Scientist: The target is [Ribosomal protein bS18]-alanine N-acetyltransferase from Mediterraneibacter: MEANMENHAEITLRSATAEDLEEIETLERKCFTDPWSLRSLQESLAEKNTGCIVAVRSGNILGYVLYGAVLDECEIYRIAVAKSGRRQRIGALLLKNLEEISKDHQIMRILLDVREKNEGARGFYASMGFSVDGVRKNFYQNPGDHAVLMSKVLK

The starting nanobody, numbered sequentially along its chain, is: QVQLQESGGGLVQAGGSLRLSCTASGRSFSRYVVGWFRQAPGKDREFVAAISGSGGRTDNAGSVKGRFTISRDNAKNTVYLQMNSLKPEDTAVYYCAAGKPSDSDREESYDYWGQGTQVTVSS

Predicted complex (target, then binder):
Amino acid sequence: MEANMENHAEITLRSATAEDLEEIETLERKCFTDPWSLRSLQESLAEKNTGCIVAVRSGNILGYVLYGAVLDECEIYRIAVAKSGRRQRIGALLLKNLEEISKDHQIMRILLDVREKNEGARGFYASMGFSVDGVRKNFYQNPGDHAVLMSKVLK
Amino acid sequence: QVQLQESGGGLVQAGGSLRLSCTASGRSFSRYVVGWFRQAPGKDREFVAAISGSGGRTDNAGSVKGRFTISRDNAKNTVYLQMNSLKPEDTAVYYCAAGKPSDSDREESYDYWGQGTQVTVSS
Repeated sequence: MEANMENHAEITLRSATAEDLEEIETLERKCFTDPWSLRSLQESLAEKNTGCIVAVRSGNILGYVLYGAVLDECEIYRIAVAKSGRRQRIGALLLKNLEEISKDHQIMRILLDVREKNEGARGFYASMGFSVDGVRKNFYQNPGDHAVLMSKVLK
Repeated sequence: QVQLQESGGGLVQAGGSLRLSCTASGRSFSRYVVGWFRQAPGKDREFVAAISGSGGRTDNAGSVKGRFTISRDNAKNTVYLQMNSLKPEDTAVYYCAAGKPSDSDREESYDYWGQGTQVTVSS
């Protein structure tokens, strides 16, 4: 295993709190053309069986994953990584942590939807063990795009 | 877009059995939780049972636990409700619903609904 020899503050993964949501909203605006509002984030996080994991370094949120679970399945609603966090595999850390939490709660499958034209994200999810289940035509707007439906079965 | 169609309802004697089916259109049916709800005349609609998209976990209302079994065959895009030991109080219109609910028993969080099938249990 090659170690990253760059000395920097430890990356920690933790559950988001209400105090994190303004910083998450800022990250939404940087990552998406149609970002969720602060109110939408607040309402989503208040739902039963919804959670949010943040990846933090030196007090700064480098990425987050917002998810919901029911019965034995978990859906990723939103996932974003700051540009500064992409070289540090923050997306993979978030997904691995979500997988650990999911297994602890007897989740058998994680689901997500991704823009068909987002080949980078699709490749990333495939490298993390997600498989394609299908396509929802014209699911996304601004710009229009299909959604590729992906899932990962947990062992 | 999912369209749901229930079948299998009818008249049955108390103590008898029926199997309801809910057949769905679309390739992604296996991604949805499917629930059965029922509504007796003059009553609010109530939760009966739910099954996860993969079929790996189910939830049943207490009043039907041990008597009703929900299952699914994703190759046929179909969910079943096996109803045994039927009682007159099971008389209702039975609806299937599909979605990604926040809780399996929260009807308002299901996105798609069938038209319902009547089950009548005579004493």

Colleague: All structures and outcomes here are model predictions, plausible but unverified by measurement.

Scientist: In CDR2, the binder's Ser52 rests against target Leu71 and Glu73 and hydrogen-bonds to Asp72. What does S52N do?

Colleague: Predicted affinity is much lower, and no reliable binding pose emerges. Asparagine is also polar, but probably too large for this spot.

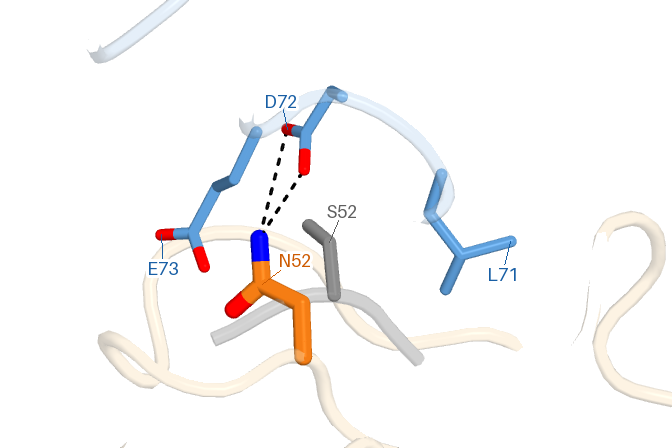
S52N beside target Leu71, Asp72 and Glu73, with the old side chain gray, the new one orange and target residues blue. Throughout, dashed lines are the polar contacts of just the one model drawn; only those that persist from model to model count as bonds in the text.

Scientist: What about S102L in CDR3, where the serine's backbone hydrogen-bonds to target Asn49?

Colleague: It is expected to reduce affinity. Leucine keeps that bond and leans on target Glu47, perhaps an unsuitable partner for a hydrophobic side chain.

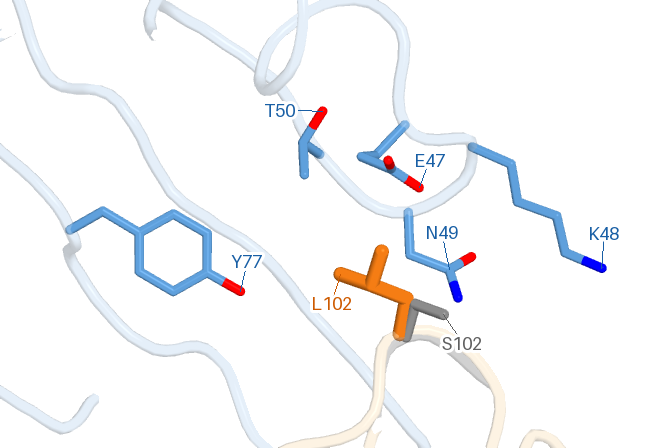
S102L with target Glu47, Lys48 and Asn49.

Scientist: And S52L, replacing the serine that meets target Leu71, Asp72 and Glu73?

Colleague: That is a large predicted loss, with no dependable pose. Leucine adds bulk and removes the hydroxyl, and either could hurt.

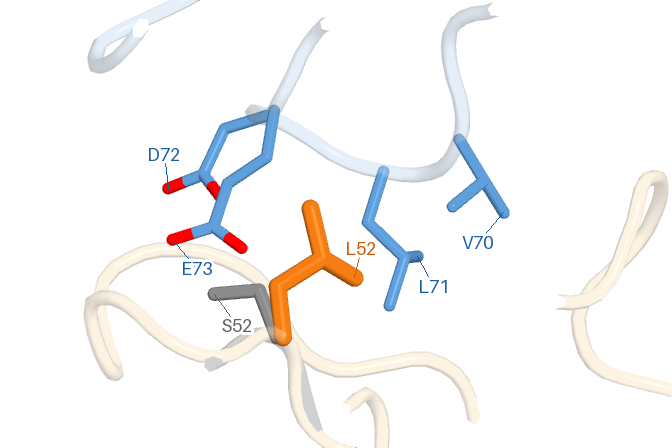
S52L overlaid on the earlier pose, near target Leu71, Asp72 and Glu73.

Scientist: Gly56 in CDR2 only grazes target Asp72. How does G56S fare?

Colleague: It is expected to be a weaker binder, and its placement is uncertain. The loop may need a backbone shape that glycine adopts most easily.

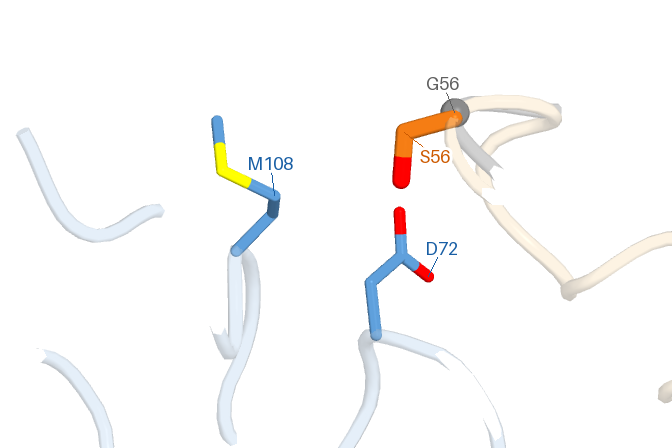
G56S overlaid on the earlier pose, near target Asp72 and Met108.

Scientist: Next door, Arg57 lies against target Leu71 and Asp72, with a backbone hydrogen bond to the latter. What comes of R57K?

Colleague: Predicted affinity is higher, making this the incumbent. Lysine touches both residues, though the backbone bond is absent here. Binder Lys100 gains a salt bridge to target Asp113, binder Ser28 and Arg31 gain contacts with target Asp133, and binder Ser102 loses its bond to target Asn49. A slimmer positive side chain may let the loops settle better.

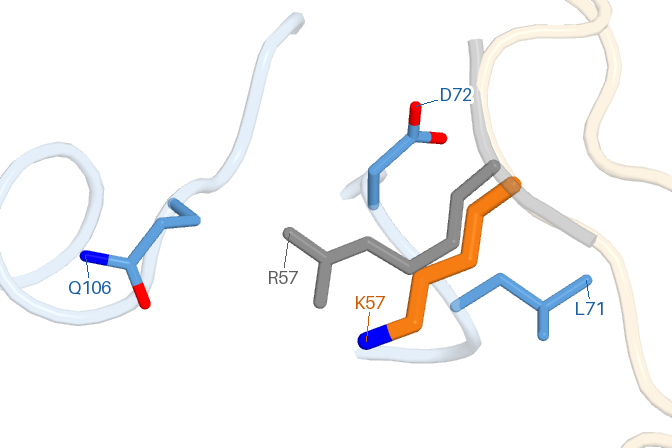
R57K with target Leu71, Asp72 and Gln106.

Scientist: Keeping Lys57, what about V33I in CDR1, where valine sits against target Leu71?

Colleague: The swap is expected to enhance affinity, so the incumbent now carries R57K+V33I. Isoleucine reaches target Val70 as well, its extra carbon probably filling out a hydrophobic contact. Binder Ser102 regains its bond, while the newly added contacts with target Asp133 disappear.

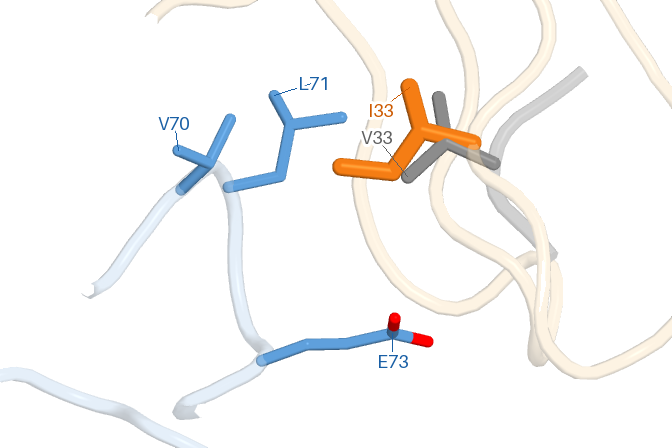
V33I with target Val70, Leu71 and Glu73.

Scientist: With Ile33 touching target Val70 and Leu71, what does I33L do?

Colleague: It is predicted to be strongly deleterious. Leucine only skims both residues, and binder Ser104 loses target Leu71, though binder Arg31 adds packing with target Asp133. Shape seems to matter: valine and isoleucine branch next to the backbone, leucine farther out.

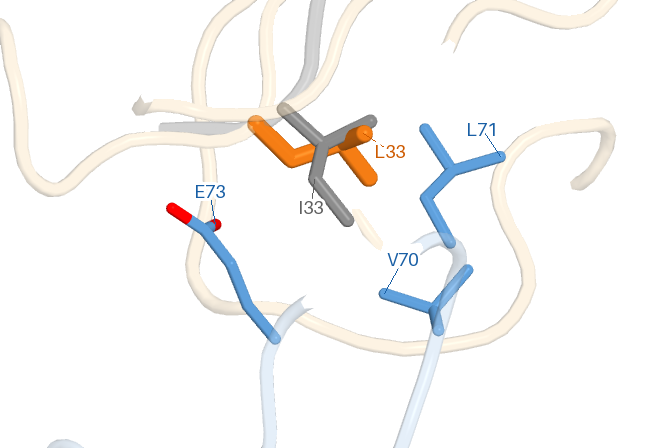
I33L with target Val70, Leu71 and Glu73.

Scientist: And I33W, at that same contact with target Val70 and Leu71?

Colleague: Expect a far weaker binder, with no trustworthy pose. The large ring system probably cannot fit.

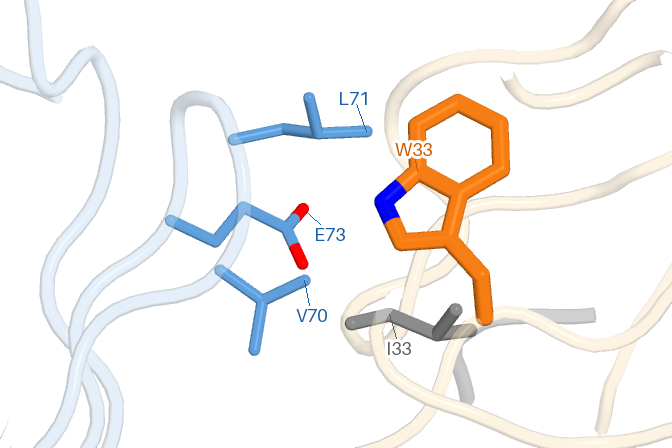
I33W with target Val70, Leu71 and Glu73.

Scientist: In the incumbent, Lys57 contacts target Leu71 and Asp72, and the backbone bond to Asp72 is back. What happens with K57S?

Colleague: Predicted affinity falls sharply, and the model cannot place the binder reliably. Serine lacks the length and positive charge that arginine and lysine share, which likely suit the leucine and aspartate respectively.

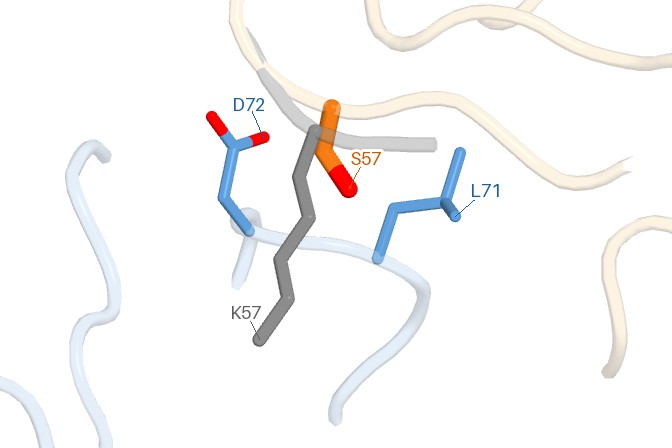
K57S with target Leu71 and Asp72.

Scientist: How about S102R, at the serine whose backbone bonds to target Asn49?

Colleague: It is predicted to be neutral, so the incumbent stays. Arginine keeps that bond, hydrogen-bonds to target Ser44 and Tyr77, and lies against the tyrosine; binder Ser28 also bonds to the backbone of target Asp133. There seems to be room for a long polar side chain, but the contacts don't explain why nothing is gained.

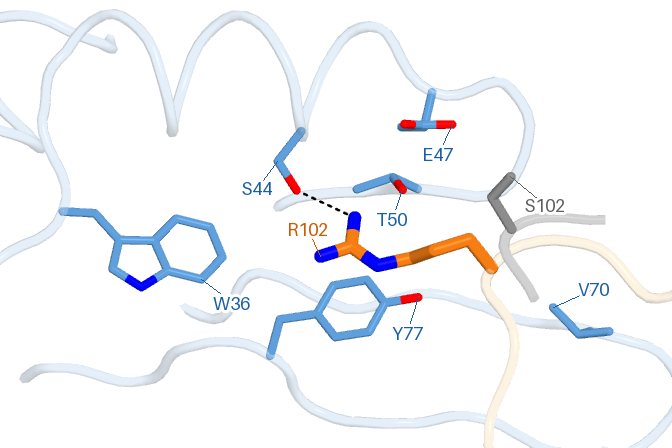
S102R with target Ser44, Glu47 and Tyr77.

Scientist: This round is S52H, at the serine nestled against target Leu71, Asp72 and Glu73. How does it go?

Colleague: It is expected to reduce affinity greatly, leaving no convincing pose. Asparagine, leucine and histidine differ in chemistry but all exceed serine in size, which points to crowding.

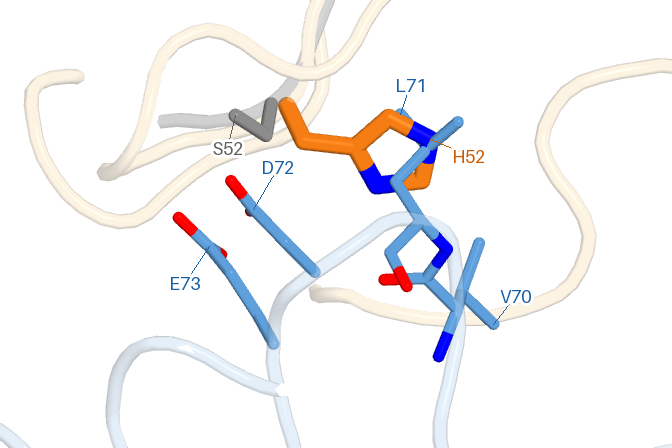
S52H overlaid on the earlier pose, near target Leu71, Asp72 and Glu73.

Scientist: What does I33A make of the contact with target Val70 and Leu71?

Colleague: A large predicted loss. Alanine hardly reaches either, and the binder shifts. Its Arg31 loses bonds to target Asp133 and Met150, and its Lys100 loses target Asp113. Isoleucine probably helps position the whole interface.

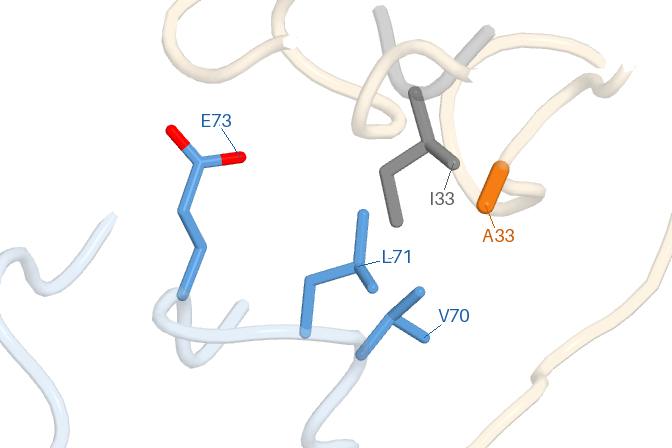
I33A with target Val70, Leu71 and Glu73.

Scientist: In CDR3, Asp103 forms a salt bridge with target Lys48. What about D103G?

Colleague: Predicted affinity is far lower. Glycine merely brushes target Val70, and both the salt bridge and binder Ser102's bond to target Asn49 vanish. The charge pair likely steadies this loop, and glycine may loosen it further.

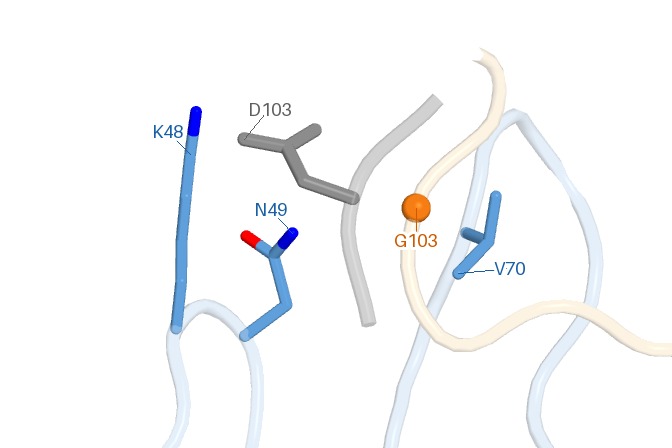
D103G with target Lys48, Asn49 and Val70.

Scientist: CDR1's Arg31 lies against target Leu111 and Leu149, hydrogen-bonds to the backbones of Leu112 and Met150, and salt-bridges Asp113 and Asp133. What follows from R31N?

Colleague: The variant is expected to be a much weaker binder, without a reliable pose. Short, neutral asparagine presumably can neither span the leucines nor balance the acids.

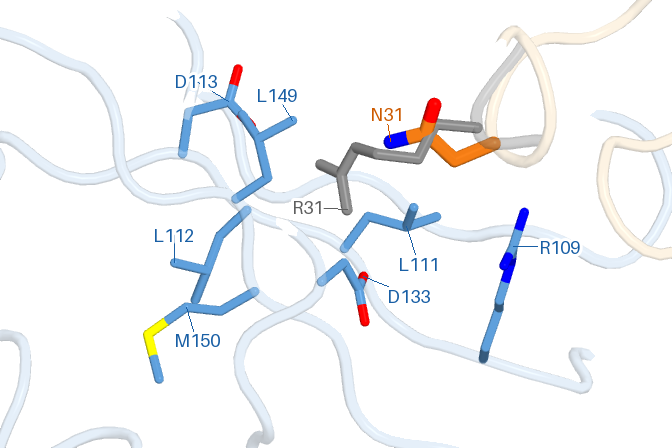
R31N overlaid on the earlier pose, near target Leu111, Asp113, Asp133 and Leu149.

Scientist: Ser54 in CDR2 bonds through its backbone to target Glu73. What does S54R do?

Colleague: It is predicted to be highly deleterious. The binder adopts a different pose, with Arg54 making the very contacts its Arg31 made, including salt bridges to target Asp113 and Asp133. That pocket seems to attract arginine, and a second one may compete for it at the expense of the overall fit.

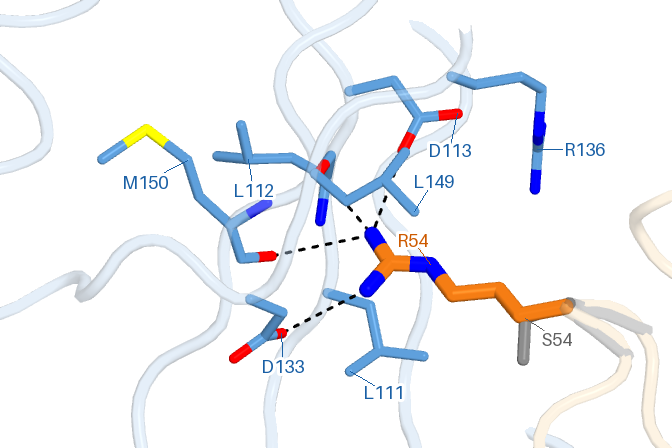
S54R with the old binder overlaid on the new pose, near target Leu111, Asp113, Asp133 and Leu149.

Scientist: And S104M in CDR3, where serine touches target Leu71?

Colleague: That brings a steep predicted loss and no credible pose. Methionine would suit leucine chemically, but there may be too little room.

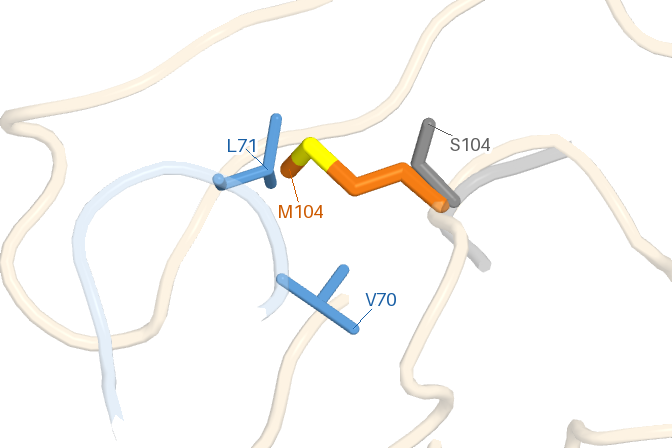
S104M overlaid on the earlier pose, near target Val70 and Leu71.

Scientist: What about G56F, at the glycine that just brushes target Asp72?

Colleague: Predicted affinity is much lower, and the pose is unresolved. Together with the serine result, this suggests the loop tolerates a side chain poorly here.

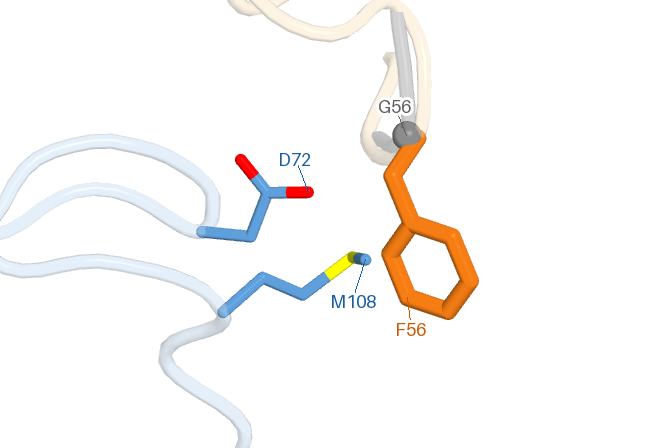
G56F overlaid on the earlier pose, near target Asp72 and Met108.

Scientist: Asp59 in CDR2 makes only glancing contact with target Leu71. How does D59N fare?

Colleague: Predicted affinity is essentially unchanged, and the incumbent stands. Asparagine makes the same faint contact, so this peripheral charge probably matters little.

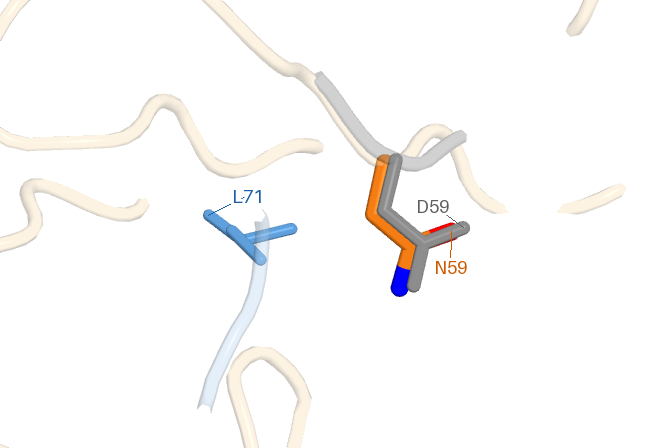
D59N with target Leu71.

Scientist: Which design comes out best?

Colleague: R57K+V33I, expected to be a much stronger binder than the start, with a moderately confident modelled interface. Its sequence is: QVQLQESGGGLVQAGGSLRLSCTASGRSFSRYIVGWFRQAPGKDREFVAAISGSGGKTDNAGSVKGRFTISRDNAKNTVYLQMNSLKPEDTAVYYCAAGKPSDSDREESYDYWGQGTQVTVSS

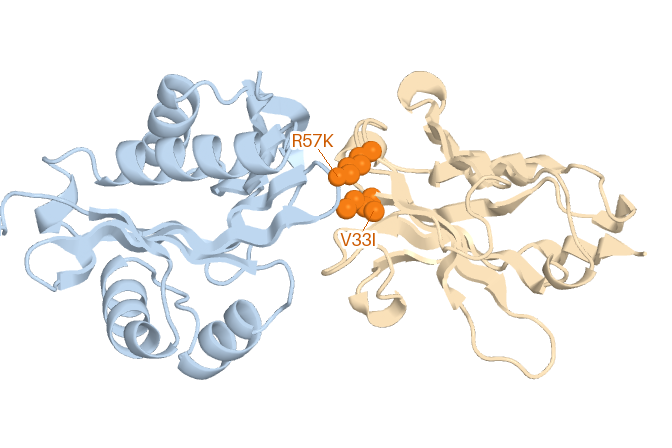
The whole final complex, with the target pale blue, the binder pale orange and the R57K and V33I side chains as orange spheres.

Scientist: So what does this target want from a binder?

Colleague: The predictions favor arginine at binder position 31, reaching past target Leu111 and Leu149 to Asp113 and Asp133. Around the target's Val70 to Glu73 stretch, they favor a close fit from the binder: branched, hydrophobic isoleucine at 33, small serines at 52 and 104, glycine at 56, and long, positive lysine at 57. Binder Asp103 supplies a negative partner for target Lys48. Binder Lys100 also pairs with target Glu75 and Asp113, and binder Arg106 with target Glu47, though no swap tests either.

On the binder, the predictions argue against added bulk at 52, 56 or 104, leucine, alanine or tryptophan at 33, short neutral residues at 31, 57 or 103, leucine at 102, and a competing arginine at 54.